Mutating a minibinder against an ArsR family transcriptional regulator

The target, an ArsR family regulator from Methanobrevibacter (possibly one domain of it), has this sequence: MKILISNLKGKELVEIAMKNQIDKLISVYSNYNETSLLDQYMTKENIKISTTNAIDACKQLTDIIRHQDTDDEIYVASDGNFLGSMLNFVANKEAADYIFYSFNNQIIQMPRLSINLSETKMKILKSLNETEQTAILIGKNIGISRAMVYKHINSLMEDGLVGQTKQYEKYYLTNAGKMLII

The starting design is a minibinder of 67 residues: QITLEEALGMSLEEAQRLKGRAIRELEDYRANSEKNGLYPNPDVVYDKRRAVQTFKAAVEEKEARQQ

Structure prediction before any mutation:
């Protein structure tokens, strides 16, 4: 099936759905569910997303994509509000097939944008998800030298995925780092 | 890597087999990542998804021609 996951409610949603011959709409919302023009024309689900916690919102949206059938074609359409911005991030992270952005009555098909993380960087992020760690402990946990830990950590800090404690002894995942590895 | 045109050049049976293999490879990649505590790389996931969709489209076209 062609699955459209979207927080859009207006004419742009209808245009995307009709142009791409969408079979099922999954409508996501955070406050209250508004009736869309598509409610009468296709299979629809409505899913409320809690937006009080960025990590929980990211997980809920990720779970929506991951629960679809492996051979489903995944379309995502979003706007610039918090829920729409998070949906766009999740669409890229989860490798959705097509990504659309609605702005000022324009529909823009977005290219896929992803962070290219090495296996070693991924292991560092997963290790830090358990607890804050020194470079020495990270090196022990993932089997690399302390020098290699510093090199990868510096890159991860530049990307905003890892932070350093006040006393500069330990590293931790930022919220962005936590969202990326869900 | 394989295009829809190349997949359409296969028999229906071969396209169905390769669709099934592409699905299993994607599922195995995700399961092995989780089992090993690794995050699946989005670029790898996307490439595996494209393979699934390419063979699916080829199978659907070939089945339509048999009507």
């Amino acid at each position: 099936m062609k699955i459209l996951i979207s927080n859009l409610k207006g004419k742009e949603l209808v245009e995307i759905a009709m142009k791409n011959q969408i079979d099922k709409l999954i409508s996501v919302y955070s406050n209250y569910n508004e009736t869309s023009l598509l409610d009468q024309y296709m299979t629809k689900e409505n899913i409320k997303i809690s937006t009080t916690n960025a990590i929980d919102a990211c997980k809920q949206l990720t779970d929506i994509i991951r629960h679809q059938d492996t051979d489903d074609e995944i379309y995502v359409a979003s706007d610039g509000n918090f829920l729409g911005s998070m949906l766009n991030f999740v669409a890229n992270k989860e490798a959705a097939d097509y990504i659309f952005y609605s702005f000022n009555n324009q529909i823009i098909q977005m290219p896929r944008l992803s962070i290219n993380l090495s296996e070693t960087k991924m292991k560092i992020l997963k290790s830090l998800n358990e607890t804050e760690q020194t470079a020495i402990l990270i090196g022990k946990n993932i089997g690399i030298s302390r020098a290699m830990v510093y090199k990868h950590i510096n890159s991860l800090m530049e990307d905003g995925l890892v932070g350093q404690t006040k006393q500069y002894e330990k590293y931790y995942l930022t919220n962005a780092g936590k969202m990326l590895i869900i | 890597q394989i295009t829809l045109e190349e997949a359409l050049g296969m028999s229906l049976e071969e396209a169905q087999r390769l669709k099934g293999r592409a699905i299993r490879e994607l599922e195995d990649y995700r399961a092995n990542s989780e089992k090993n505590g690794l995050y699946p790389n989005p670029d790898v996931v996307y490439d595996k998804r494209r393979a699934v969709q390419t063979f699916k489209a080829a199978v659907e076209e070939k089945e339509a021609r048999q009507q």

The site spans several parts of the target. An acidic stretch, T70 to E73, meets binder helices 2 and 3. Target K93, A95, D97, R112 and S114 lie along helix 3, and the binder loop leading into that helix rests against target M122, K123 and I181.

Nothing here is measured: all structures and effects on binding come from a structure prediction model. Each trial mutates the current lead, the best design so far, and is compared with it.

Trial 1 makes the mutation Q53N, and predicted affinity decreases sharply. Binder Q53, in helix 3, hydrogen bonds to the backbone of target D71 and D72 and lies against E73. Asparagine has the same amide on a side chain one carbon shorter, so it may fall short of these partners. The model cannot place the variant reliably, and the starting design remains the current lead.

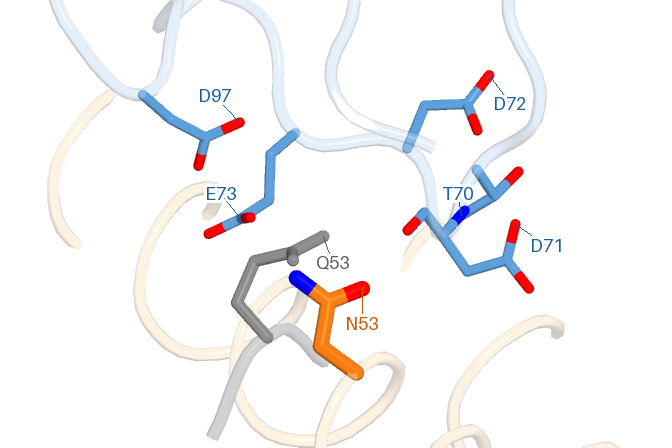
Q53N near target D71, D72 and E73, with the old side chain in gray, the new one in orange and target residues in blue. These views use one predicted model apiece and draw its polar contacts as dashes; the text counts only contacts that most of the models share.

Trial 2, Y39A, comes out ahead in the prediction. The tyrosine, in the binder loop, touches target K93, M122 and I181 and hydrogen bonds to the K93 backbone. Alanine keeps only the I181 contact, but its neighbors gain: binder N41 hydrogen bonds to the backbone of target L117, while binder P42 meets M122 and bonds through its own backbone to R112. Binder V45 loses its contact with target A95, and Q53 its bond to D71. Removing the bulky ring may let the loop settle more favorably. Y39A is carried forward.

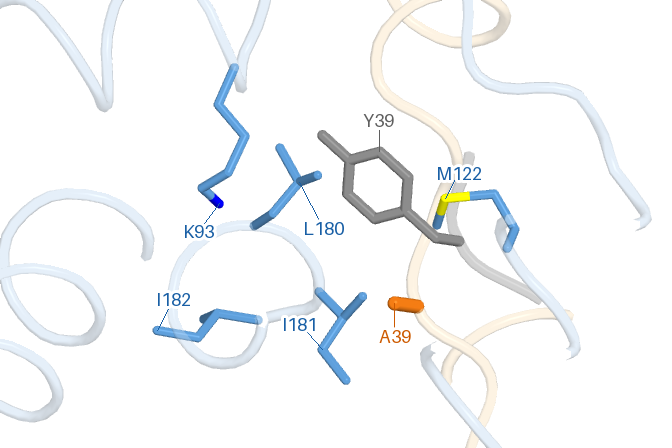
Y39A beside target K93, M122 and I181.

With Q53A in trial 3, computed binding goes down. In the current lead, binder Q53 hydrogen bonds to the backbone of target D72 and leans on D97, whereas alanine makes no lasting contact. Both shorter replacements fare worse, which suggests that this position needs a polar group with glutamine's reach.

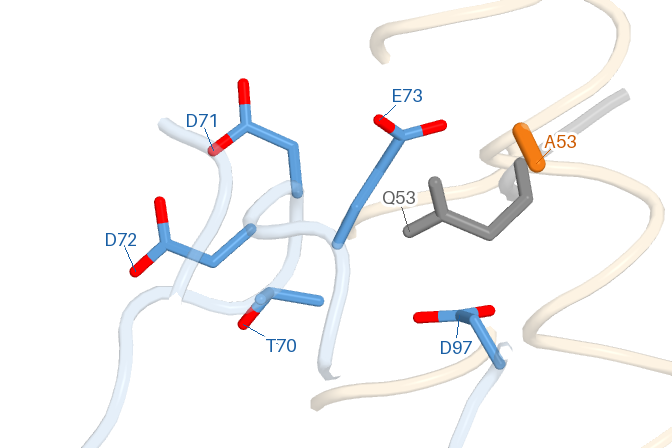
Q53A with target D71, D72, E73 and D97.

Trial 4 tries Y46W, and predicted affinity is essentially unchanged. In helix 3, either ring lies against target A95 and R112, although the variant loses the backbone hydrogen bond from binder P42 to R112. The larger ring finds no new partner, so tyrosine seems to cover the available surface already. The current lead keeps Y46.

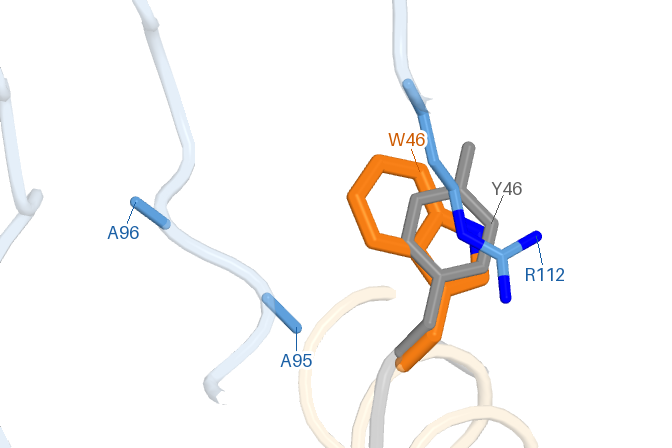
Y46W next to target A95, A96 and R112.

Trial 5 combines P42V, R49V and V52K, and comes out far behind in the prediction. All three sit in helix 3. In the current lead, P42 nestles among target K93, L117 and M122, and V52 touches target D71. Binder R49 forms a salt bridge with target D97 and hydrogen bonds to the backbone of D72 and A95, none of which a valine side chain can do. That loss is a plausible cause, but the variant has no dependable placement and the three effects cannot be separated.

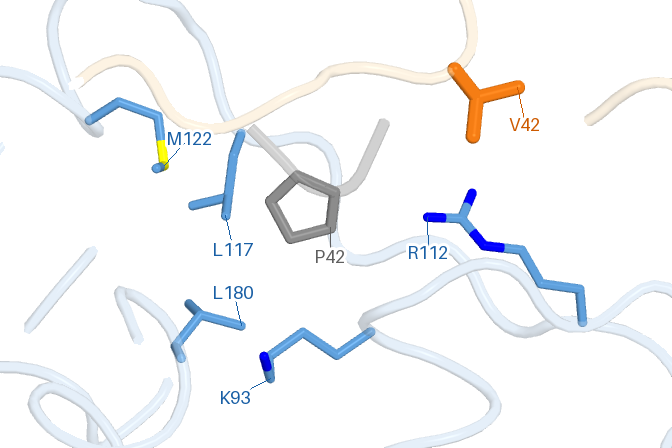
P42V laid onto the earlier design's pose, near target K93, R112, L117 and M122.

Computed binding goes down steeply with Y46E in trial 6, and the model finds no convincing arrangement for the complex. A glutamate might look like a good partner for target R112, but it gives up the broad ring that covers A95 and R112, and a charge is costly to shield from water. Since tryptophan is tolerated here, the position appears to call for aromatic packing.

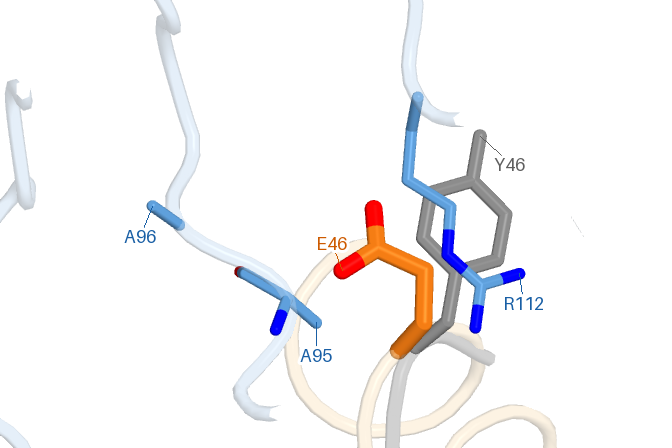
Y46E laid onto the earlier design's pose, with target A95, A96 and R112.

Trial 7 introduces R49Y, V52D and K56I, and predicted affinity decreases greatly. No trustworthy pose emerges, so the old contacts are the only guide. The binder loses the arginine that pairs with target D97 and the lysine that hydrogen bonds to the backbone of target D71, and it gains an aspartate where V52 touches D71. Removing two positive charges and adding a negative one probably suits this acidic surface poorly, though no single mutation can be blamed.

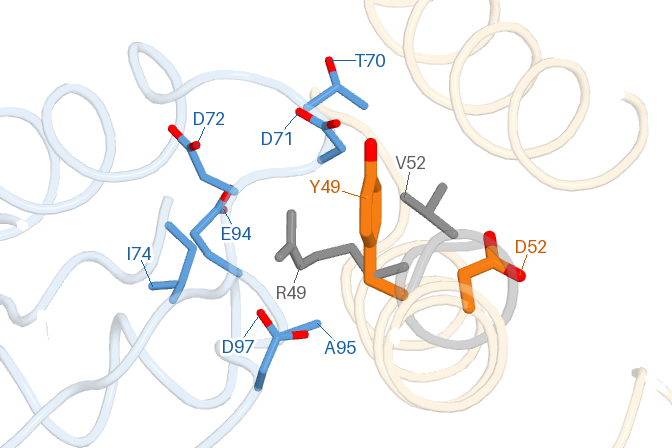
R49Y and V52D laid onto the earlier design's pose, near target D71, D72, A95 and D97.

Trial 8 introduces K19Y, N36S and L38V, and computed binding goes up. In helix 2, binder K19 forms a salt bridge with target D71; tyrosine replaces it with a hydrogen bond and still lies against that residue. Binder position 36 has no stable target contact before or after. In the loop, L38 rests on target K126, which the shorter valine only grazes. The tyrosine is a tempting explanation, but the contacts do not show which mutation is responsible. All three join the current lead.

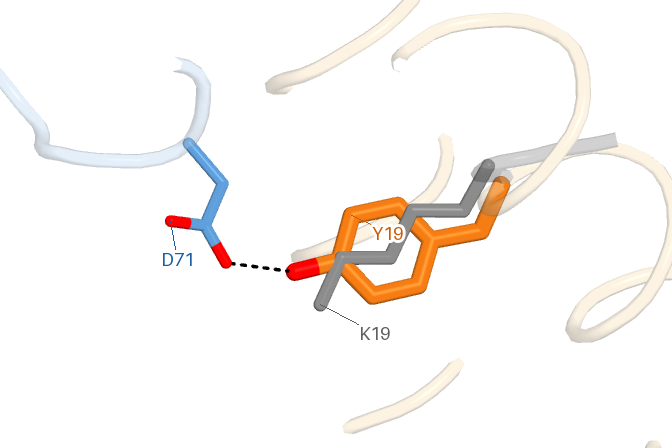
K19Y beside target D71.

In trial 9, the combination of Y19H, V38L and A39K comes out behind in the prediction. Histidine hardly reaches target D71, while the restored leucine meets target E119 and K123. Binder K39 touches target K93, M122, L180 and I181, hydrogen bonds to the K93 backbone and forms a salt bridge with E94, but it also lies near the like charge of R66.

Elsewhere, binder V45 regains target A95, and K56 gains a salt bridge with D71. However, binder N41 and D43 both lose hydrogen bonds to the backbone of target L117, and N41 leaves M122. As with the original tyrosine, a long residue at 39 may make its contacts at its neighbors' expense, although the other two mutations could also account for the decline.

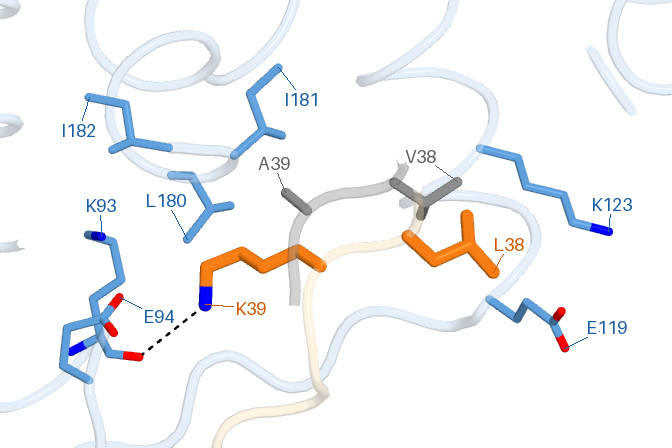
A39K and V38L among target K93, E94, E119, K123 and I181.

Trial 10 makes the mutation G37Y, and predicted affinity decreases. This binder loop glycine only brushes target K126, and the variant gains a hydrogen bond from its backbone to that lysine, so the contacts do not explain the result. Glycine allows backbone angles that other residues resist, and the loop may depend on that freedom.

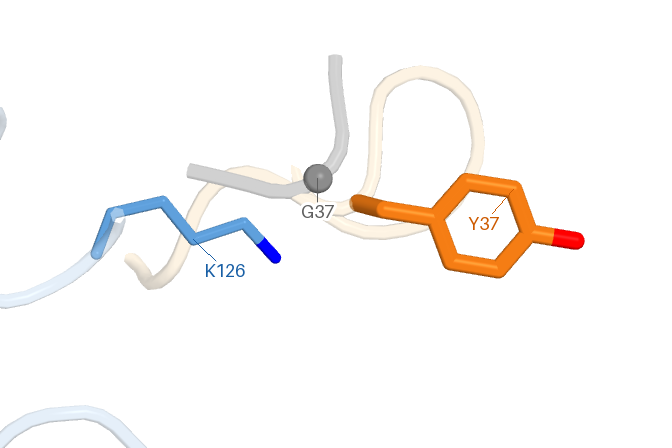
G37Y near target K126.

With R49I in trial 11, computed binding goes down by a wide margin. The salt bridge to target D97 and the hydrogen bonds to the D72 and A95 backbone disappear. The binder adopts a different pose, with I49 against the target's own L37 and L38, away from the original site. This single mutation isolates what trials 5 and 7 could not, and suggests that the arginine anchors helix 3 in place.

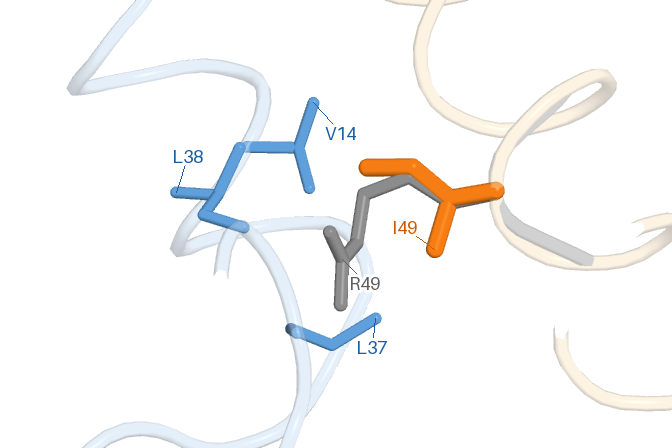
R49I with the old binder laid onto the new pose, near target V14, L37 and L38.

Trial 12, A39D, comes out far behind in the prediction. Binder A39 sits against the nonpolar side chain of target I181, and with aspartate the model no longer settles on a credible complex. A carboxylate pressed against such a surface would probably shed water without finding a partner. Taken with the tyrosine and lysine variants, this points to a small, uncharged residue at 39.

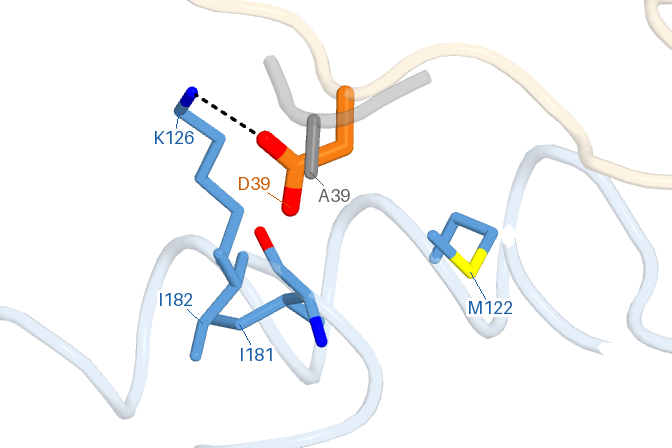
A39D with target M122, K126, I181 and I182.

Predicted affinity decreases sharply with Y29R in trial 13. Neither residue at this helix 2 position keeps a contact with the target, yet the pose shifts and binder Q53 comes away from target D97. Direct contacts explain little here. The tyrosine may support the binder's own structure, or the added charge may alter how the two proteins meet.

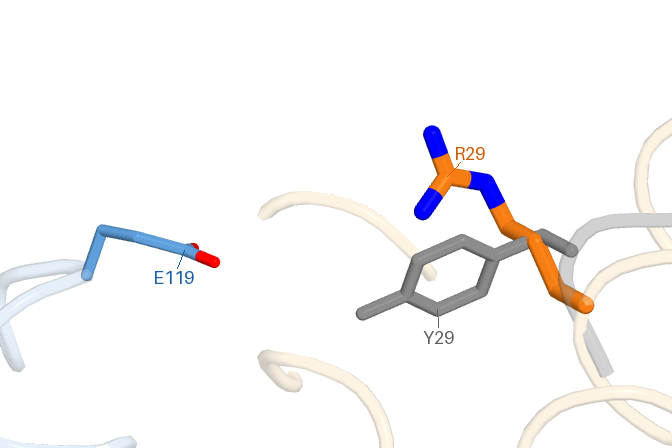
Y29R shown with target E119.

Trial 14 tries K56H, and computed binding goes down. Binder K56, in helix 3, hydrogen bonds to the backbone of target D71, whereas histidine makes only glancing contact. Being shorter and mostly neutral, histidine probably lacks both the reach and the charge that suit lysine to this acidic loop.

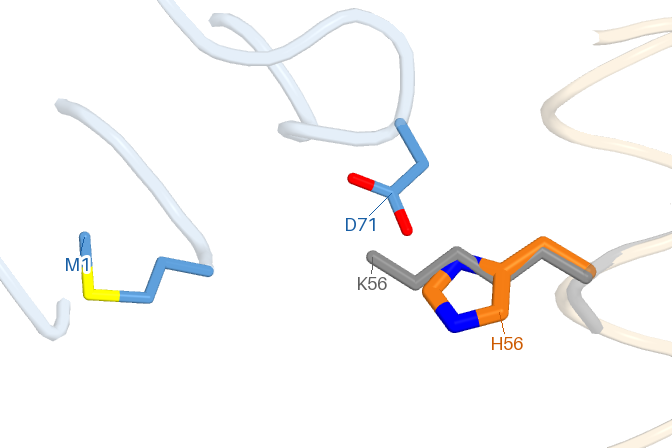
K56H near target M1 and D71.

Trial 15 makes the mutation N41I, and predicted affinity increases. In the binder loop, N41 hydrogen bonds to target E119 and the L117 backbone and touches M122. Isoleucine gives up those bonds and fits against L117, S118, E119 and M122. Binder V38 now meets target M122 and K123, and V45 returns to A95, while binder D43 loses its bond to L117 and Q53 its contact with D97. Burying nonpolar surface here seems to be worth more than hydrogen bonds that must compete with water. N41I enters the current lead.

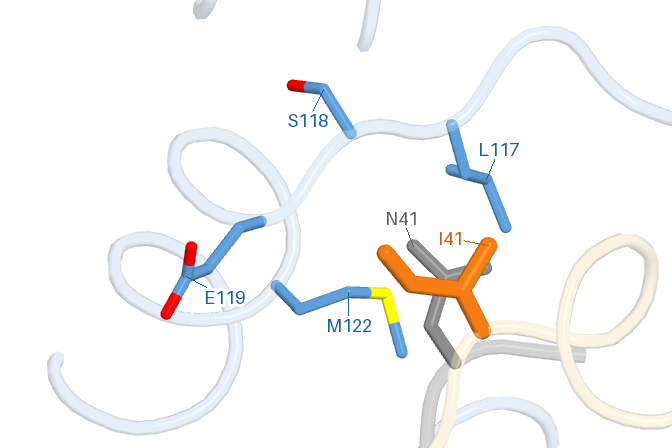
N41I beside target L117, S118, E119 and M122.

Trial 16, V52I, leaves computed binding about level. Both side chains rest on target D71 from helix 3, and binder I23 picks up a contact with D71 as well. An extra carbon probably has little to gain beside a charged residue, and the current lead keeps V52.

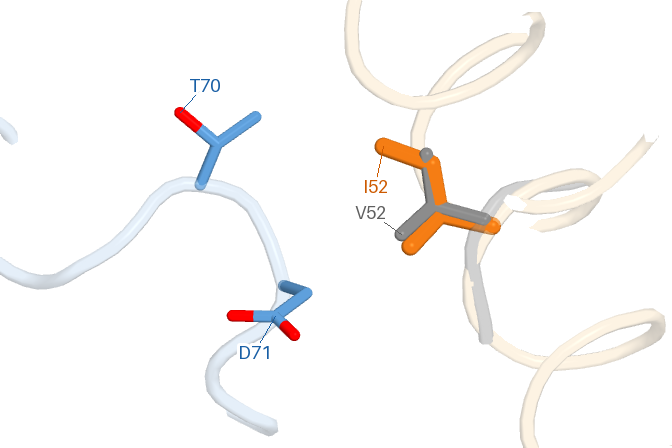
V52I next to target T70 and D71.

The best design overall is the one from trial 15, which carries K19Y, N36S, L38V, Y39A and N41I. It comes out far ahead of the starting design in the prediction, and its interface is modelled with confidence.

Its sequence is: QITLEEALGMSLEEAQRLYGRAIRELEDYRANSEKSGVAPIPDVVYDKRRAVQTFKAAVEEKEARQQ

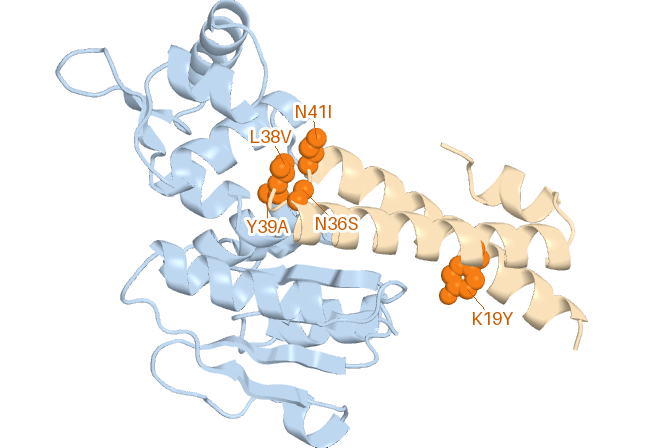
The final complex, with the target in pale blue, the binder in pale orange and the side chains that differ from the start as orange spheres.

Against this target, the predictions favor long polar side chains on helix 3 facing the acidic patch: arginine at 49 for target D97 and the nearby backbone, and glutamine at 53 and lysine at 56 for the backbone around D71. They favor an aromatic ring at 46, over target A95 and R112, and accept valine or isoleucine at 52. Binder D43 pairs with target R112, and Y19, I23, L26 and E27 cover target T70 and D71, though none of these is tested alone.

In the binder loop, the predictions favor nonpolar side chains sized to their surroundings, with alanine at 39 against target I181 and isoleucine at 41 against L117 and M122. They argue against shortening the side chains at 49, 53 or 56, placing an acid at 39 or 46, and assuming that binder Y29 and G37 are free to change because they make little or no contact with the target.